# Design review: a minibinder for UPF0102 protein DDW89_05570

The target is UPF0102 protein DDW89_05570, from Gammaproteobacteria.

Target sequence: MSGSGAQAEDIALEHLLGRGLQLITRNYRCRGGEIDLIMSDKQILVFIEVRHRTRTDFGTPEATVSHSKRRRLVLAARTYLYTHLMYAARPMRFDVLAIQGPLLERRIRWVQNAFASDE

Starting binder sequence: DKEFEEWYNSLSEKQRKRIEKYAKKFKPLFKKLDKKFGASRIGFYFVVLNFDEEELKAILKKLQ

The predicted pose of the binder on its target:
């Protein structure tokens, strides 16, 4: 673990664990894509992108994920399911966990179903 | 069942057409997913939507 990116992921994980999700794995990487957190929400497999921006205006934490990043996340999720067939028939979703501001005074926005796999 | 109908109606026309095309063809895959992992019909349809035809064939082979 190094740098503020690792701290942001730890904050996101702690937040989601507190909301009742369970961790399956973190920092999953495959050819062509990465997933920050893979968790379960009861039977639902949740692929989570963590976003952190230190400075912003007074608006809501930015949770937008670019089209190219969505495609890479979808590719990584499909790869994970193909190699872990016990999960392949579960409902799944893509969430964004957005963190705004300094990590000690952060604001968190959790966006469930931030995008669909066919987008 | 009500949950199934709501889910199915939430799909795009493209997704429904894909299910209609491949769910019957890959019924043996559903049976293996059910037997090994307890997959529901909705769960099987996620697999049909998430993988192309060659990947579905490969998954079926892996489960044999």
């Amino acid at each position: 673990m190094s740098g503020s990116g690792a701290q942001a992921e730890d904050i996101a994980l702690e937040h989601l664990l507190g909301r009742g999700l369970q961790l399956i794995t973190r920092n999953y990487r495959c050819r062509g894509g990465e997933i920050d957190l893979i968790m379960s929400d009861k039977q639902i497999l949740v692929f989570i992108e963590v976003r952190h921006r230190t400075r912003t205006d007074f608006g809501t934490p930015e949770a937008t994920v670019s089209h190219s990043k969505r495609r890479r996340l979808v590719l990584a999720a499909r790869t994970y399911l193909y190699t872990h067939l016990m999960y392949a028939a579960r409902p799944m979703r893509f969430d964004v966990l957005a963190i705004q501001g300094p990590l000690l005074e952060r604001r968190i926005r959790w966006v469930q179903n931030a995008f669909a796999s066919d987008e | 069942d009500k949950e199934f109908e709501e889910w199915y109606n939430s799909l795009s026309e493209k997704q429904r057409k894909r299910i209609e095309k491949y769910a019957k063809k890959f019924k043996p895959l559903f049976k293996k997913l059910d037997k090994k992992f307890g997959a529901s019909r909705i769960g099987f349809y996620f697999v049909v939507l998430n993988f192309d035809e060659e990947e579905l064939k490969a998954i079926l082979k892996k489960l044999q």

All structures and binding outcomes here are computed predictions, and none has been measured in an experiment.

## Binder helix 3 and the nearby rim

Trial 1. Once V47L is introduced in helix 3, the design is predicted to bind more tightly. Binder V47 rests against target A88 and A89, whereas the longer leucine keeps only A88. Around it, binder L33 gains target A89, binder I42 gains target P91, and binder F46 trades target R90 for M92. The benefit may come from this wider resettling of nonpolar side chains. V47L enters the baseline.

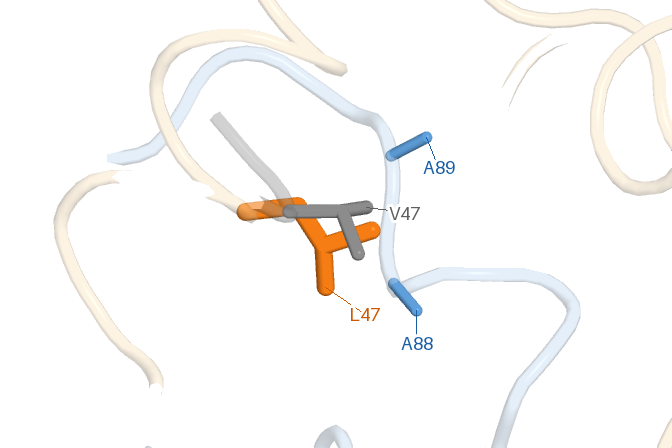
V47L beside target A88 and A89, with the old side chain in gray, the new one in orange and the target residues in blue. These views use one predicted model apiece and draw its polar contacts as dashes; the description keeps to bonds found in a majority of the models.

Trial 2. For the N50L variant, the predicted strength of binding grows. Binder N50, in helix 3, makes a backbone hydrogen bond with target R78 and also bonds to target S117. Leucine gives these up and lies against R78, while binder F51 and A58 leave target Y82 and binder I59 leaves target L85. Arginine has a nonpolar stem beneath its charged tip, which plausibly suits leucine. N50L is carried forward.

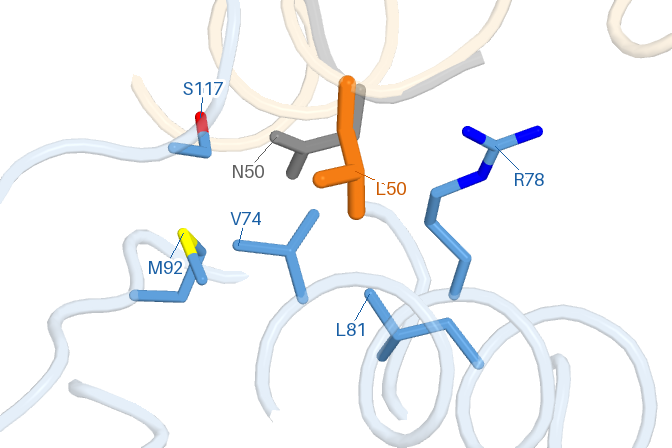
N50L among target V74, R78, L81, M92 and S117.

Trial 3. Against the target, G43A makes for a better predicted binder. Binder G43, in helix 3, only skims target A88 through P91. Alanine settles against target A89, R90 and P91, and binder A39 also reaches A89. The added methyl group probably fills a shallow gap, and may steady the helix too. The baseline now holds V47L, N50L and G43A.

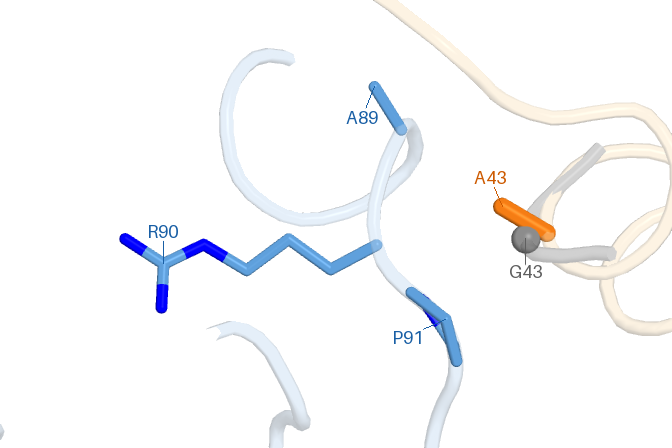
G43A beside target A89, R90 and P91.

Trial 4. K14V and L49M are evaluated together for their effect on binding, and the computed call is neutral. Binder position 14, in helix 2, grazes target D118 before and after, as binder position 49, in helix 3, does target S117. Both seem too peripheral for these replacements to matter, and neither is kept.

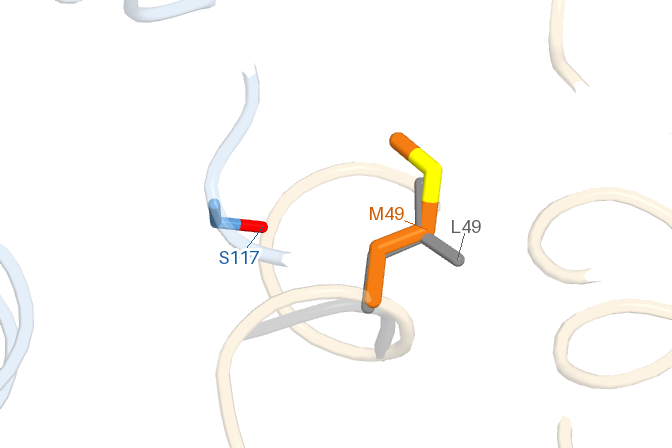
L49M near target S117.

## The binder loops flanking helix 3

Trial 5. Compared with the baseline, F51L is much weaker in predicted binding. Binder F51, in the loop after helix 3, lies against target R78 and L81, and leucine retains only R78. Binder L50 picks up target L81, binder D52 forms a salt bridge with R78, and binder I59 regains target L85. These gains apparently cannot make up for the broad aromatic ring, and F51 stays.

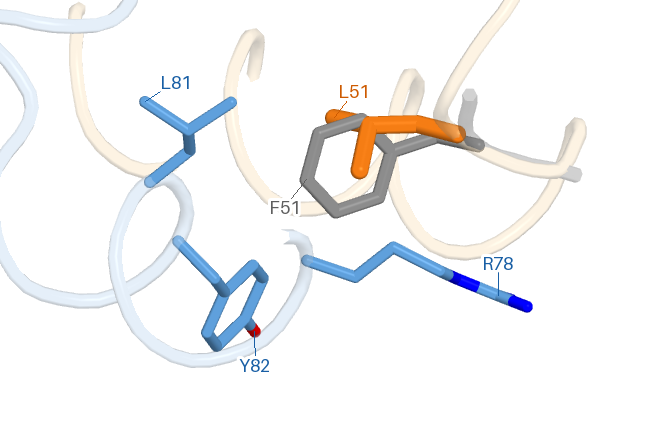
F51L beside target R78, L81 and Y82.

Trial 6. The prediction suggests that F51Q leaves affinity far lower than before. The ring that meets target R78 and L81 gives way to a flexible polar amide, and the binder can no longer be placed reliably. Together with the leucine result, this points to a need for the ring's size or shape as well as its nonpolar character. The baseline stands.

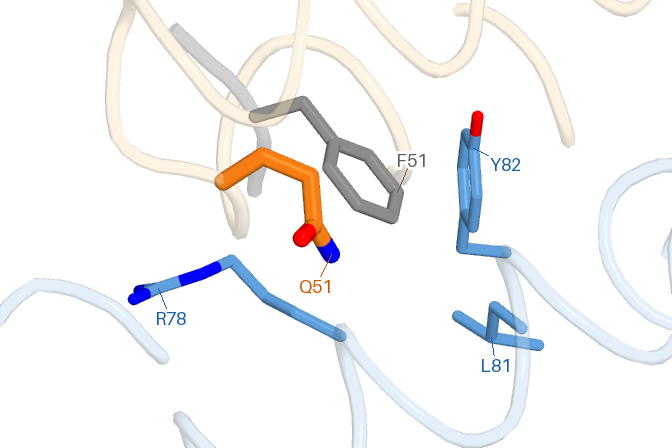
F51Q laid onto the earlier design's pose, with target R78, L81 and Y82.

Trial 7. Once S40L is introduced, the design is expected to bind far more weakly. Binder S40, in the loop before helix 3, brushes target A89 and P91. The leucine variant has no dependable binding arrangement, so crowding beside the target is only a possible explanation. S40 is retained.

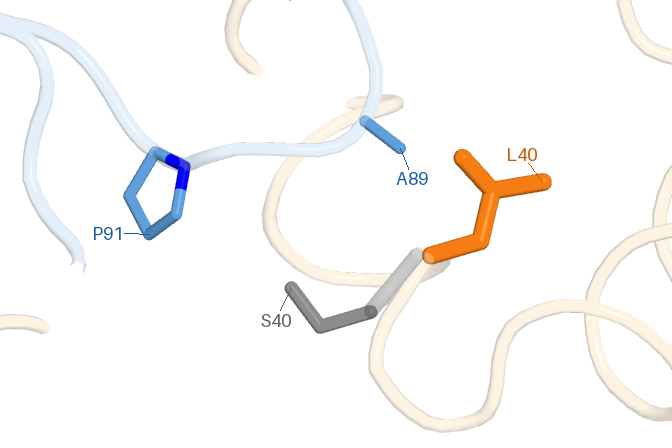
S40L near target A89 and P91.

## Binder helices 2 and 4

Trial 8. For the L33W variant, the modelled strength of binding shrinks sharply. Binder L33, in helix 2, sits against target A89, but with tryptophan the binder's position becomes uncertain. The large indole ring may not fit a space that accommodates leucine. The replacement is dropped.

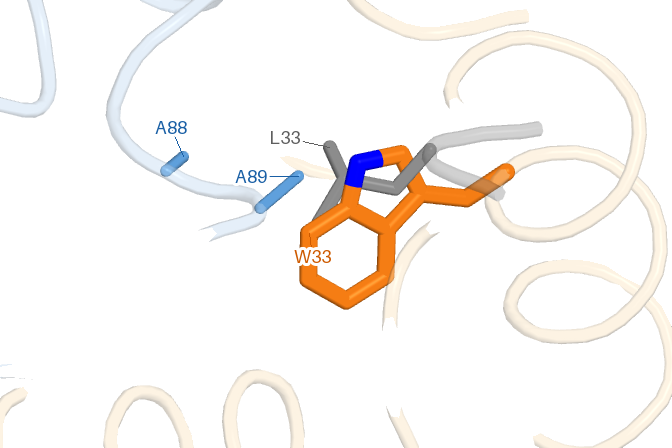
L33W beside target A88 and A89.

Trial 9. K62Y makes for a much worse binder in the prediction. Binder K62, in helix 4, runs along target Y82 and L85. Tyrosine keeps only L85, although binder L50 gains target M92 and binder I59 gains L85. A slender, flexible lysine may follow this surface better than a rigid ring, and K62 stays.

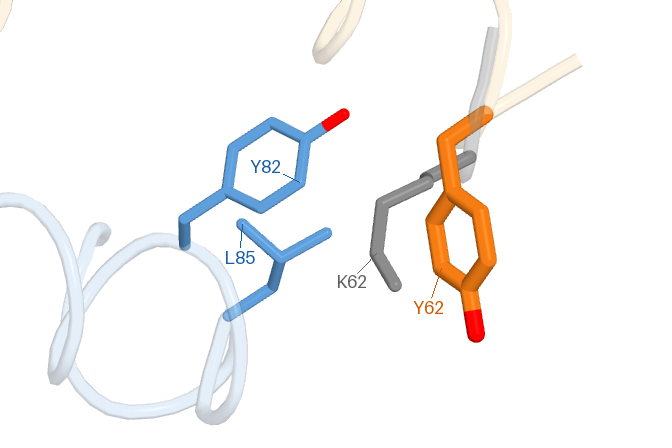
K62Y beside target Y82 and L85.

## The target surface from R78 to P91

Trial 10. S40G is evaluated for its effect on binding, and the predicted effect is unfavorable. Serine's light touch on target A89 and P91 disappears, leaving glycine with no lasting target contact. The setback is smaller than with leucine. Binder position 40 may need a small side chain, with glycine too flexible and leucine too bulky. The baseline is unchanged.

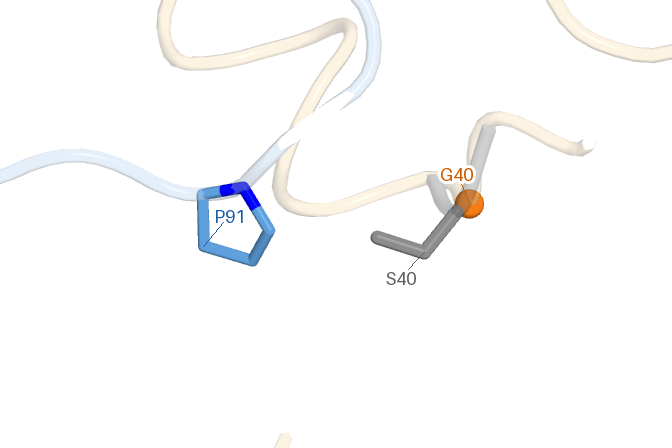
S40G near target P91.

Trial 11. Set against the baseline, L50N is much weaker in computed binding. Restoring asparagine removes the leucine that lies on target R78, and no trustworthy placement emerges. The reversal agrees with trial 2 and suggests that leucine still matters with binder A43 present. L50 remains.

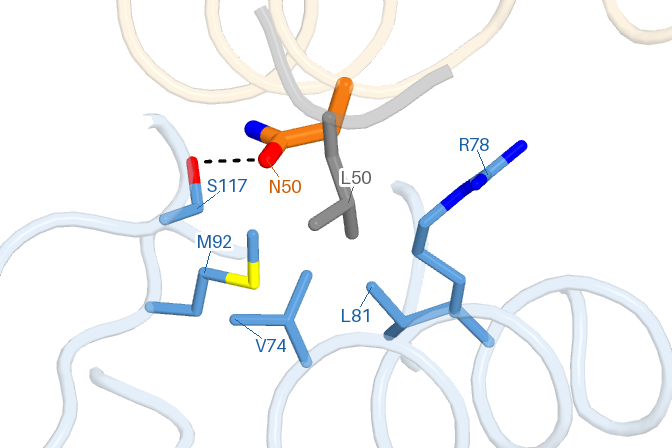
L50N among target V74, R78, L81, M92 and S117.

Trial 12. The model suggests that A39V leaves affinity much lower than before. Binder A39, in the loop before helix 3, meets target A89, while the valine variant cannot be positioned with confidence. The approach may be too close for a branched side chain, and alanine is kept.

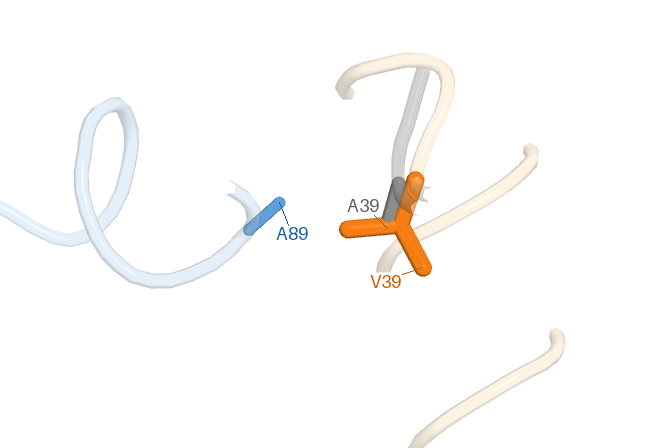
A39V beside target A89.

Trial 13. With F37V introduced, the design becomes a far weaker predicted binder. Binder F37, in helix 2, spans the nonpolar patch of target L85, M86 and A89. Valine is probably too short to cover it, though the modelled complex is too uncertain to show what contacts survive. F37 stays.

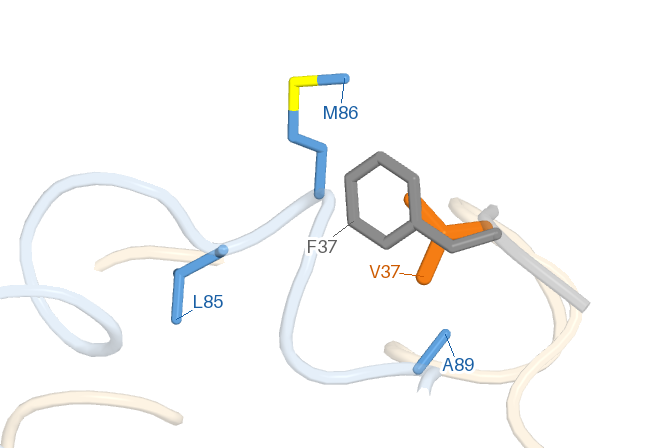
F37V facing target L85, M86 and A89.

Trial 14. For the A43I variant, the expected strength of binding falls steeply. Binder A43 fits against target A89, R90 and P91, and isoleucine leaves the binder without a reliable placement. The gap that accepts a methyl group seems to have little further room. The baseline keeps alanine.

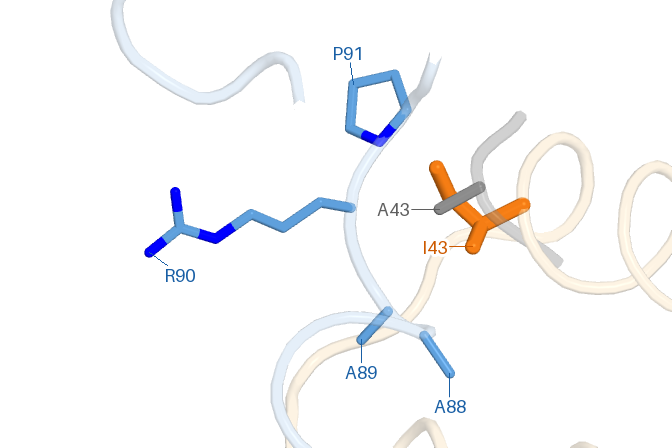
A43I beside target A88, A89, R90 and P91.

## The rim at target D118 and Y82

Trial 15. Together, Q15H and A58F make for a much worse predicted binder. Binder Q15, in helix 2, lightly touches target A116 and D118, whereas histidine grazes target E119. In helix 4, phenylalanine turns binder A58's glancing contact with target Y82 into firm packing. Binder F51 and E55 also gain Y82, and binder L50 gains target M92, but binder K62 loses Y82. The added packing does not explain the decline. The loss at K62 echoes trial 9, but neither replacement can be blamed alone, and both are dropped.

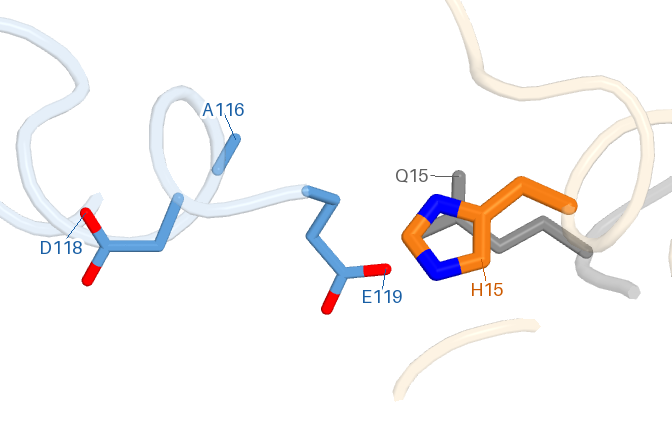
Q15H near target A116, D118 and E119.

## The target patch from L85 to M92, and R78

Trial 16. A43E and L47A are evaluated as a pair, and the computed call on binding is strongly unfavorable. In the baseline, binder A43 meets target A89, R90 and P91, and binder L47 meets target A88. The variant has no well-defined placement. Glutamate may force a charge into a tight space, and alanine may leave a gap at A88, but these effects cannot be separated. Neither replacement is kept.

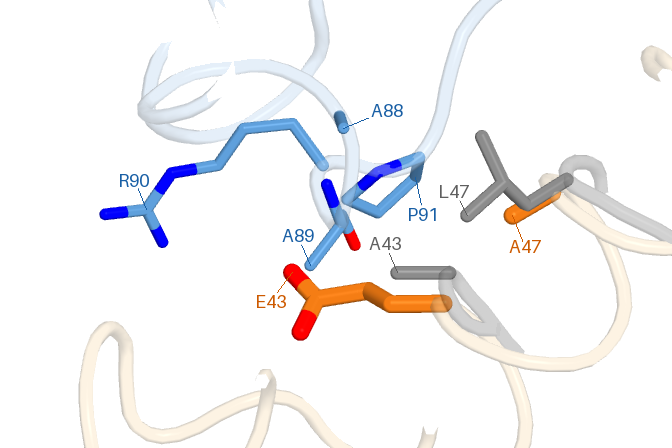
A43E and L47A beside target A88, A89, R90 and P91.

Trial 17. Relative to the baseline, F46Q with E55Q is stronger in predicted binding. In helix 3, binder Q46 preserves phenylalanine's packing against target P91 and M92 and adds a hydrogen bond to the M92 backbone. In helix 4, binder E55's salt bridge with target R78 gives way to a faint touch from glutamine. Binder L50 gains a backbone hydrogen bond with R78, and binder F51 loses target L81. Giving the target strand's backbone a polar partner is a plausible benefit, but neither replacement is tested alone. Both enter the baseline.

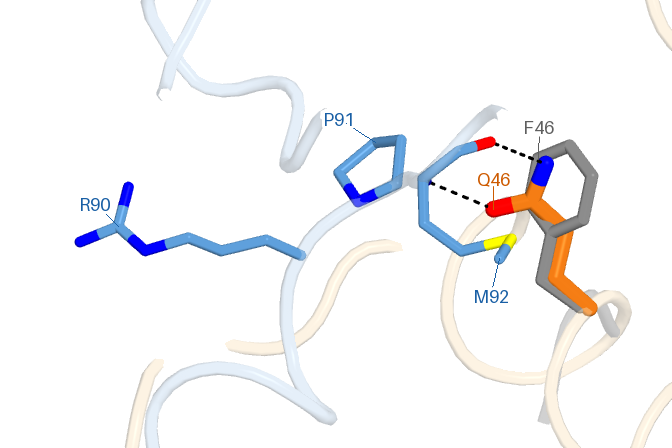
F46Q beside target R90, P91 and M92.

Trial 18. The prediction suggests that A43L leaves affinity far below that of the updated baseline. Binder A43 still nestles against target A89, R90 and P91, while the leucine variant finds no convincing fit. As with isoleucine, excess bulk is the likely cause, and A43 stays.

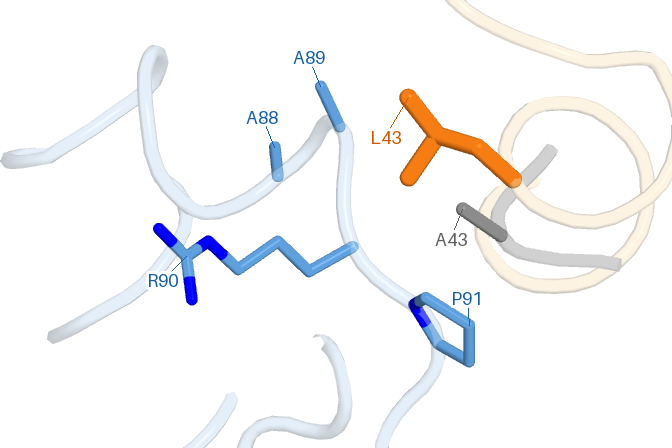
A43L beside target A88, A89, R90 and P91.

Trial 19. Once F37V is introduced into this baseline, the design is predicted to bind much more weakly. This time the complex can be placed: binder F37 covers target L85 and M86, whereas valine reaches only target A89. Binder L50 gains target M92 and binder F51 regains target L81, without making up the loss. This supports the inference that the ring's reach matters, and F37 is retained.

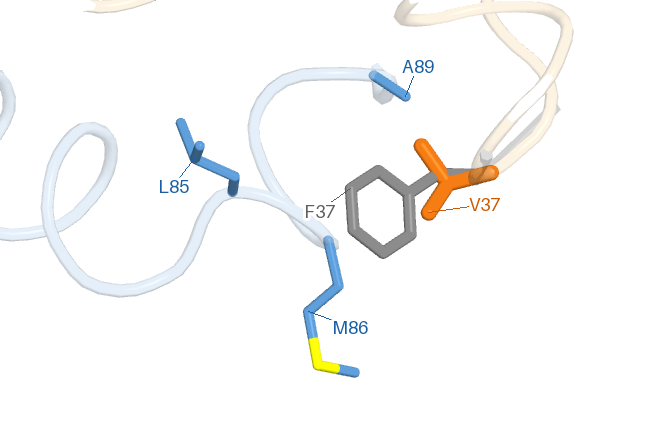
F37V beside target L85, M86 and A89.

## The whole interface

The best design is that of trial 17, which carries G43A, F46Q, V47L, N50L and E55Q. It is predicted to bind far better than the starting design, and its interface is modelled with confidence.

Final binder sequence: DKEFEEWYNSLSEKQRKRIEKYAKKFKPLFKKLDKKFGASRIAFYQLVLLFDEEQLKAILKKLQ

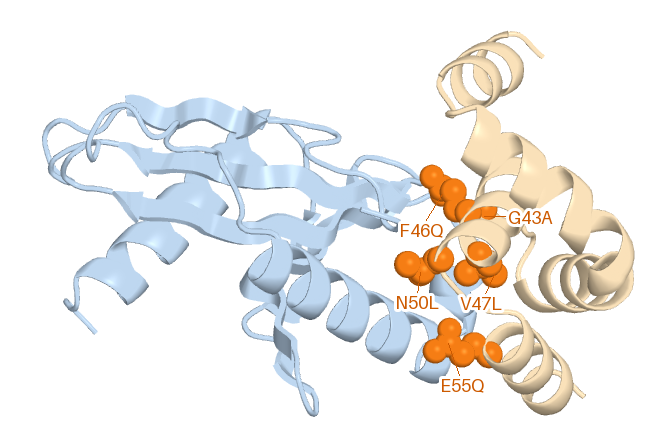
The final complex, with the target in pale blue, the binder in pale orange and the side chains that differ from the start as orange spheres.

The predictions favor small binder side chains against target A89, R90 and P91. Alanine does best at binder position 43, where glycine seems too small and isoleucine and leucine too large. The preceding binder loop favors A39 over valine and S40 over leucine or glycine. In the final design, S40 forms a backbone-to-backbone hydrogen bond with target A89.

Around this close approach, the predictions favor larger nonpolar groups: binder L33 on target A89, binder L47 on target A88, binder F37 across target L85 and M86, and binder L50 and F51 on target R78. Binder I59, K62 and L63 cover target Y82 and L85, though only K62 is varied among them.

Polar contacts complete the interface, with binder Q15 hydrogen-bonding to target D118, binder K62 to the backbone of target Y82, and binder Q46 to the backbone of target M92. The glutamines at binder positions 46 and 55 are supported only as a pair, and in that pairing the salt bridge to target R78 appears dispensable.

The predictions argue against adding bulk at binder positions 33, 39, 40 and 43, trading the rings at 37 and 51 for smaller side chains, returning 50 to asparagine, or putting tyrosine at 62. New contacts elsewhere are a poor guide by themselves, since several variants gain them and are still predicted to bind far more weakly.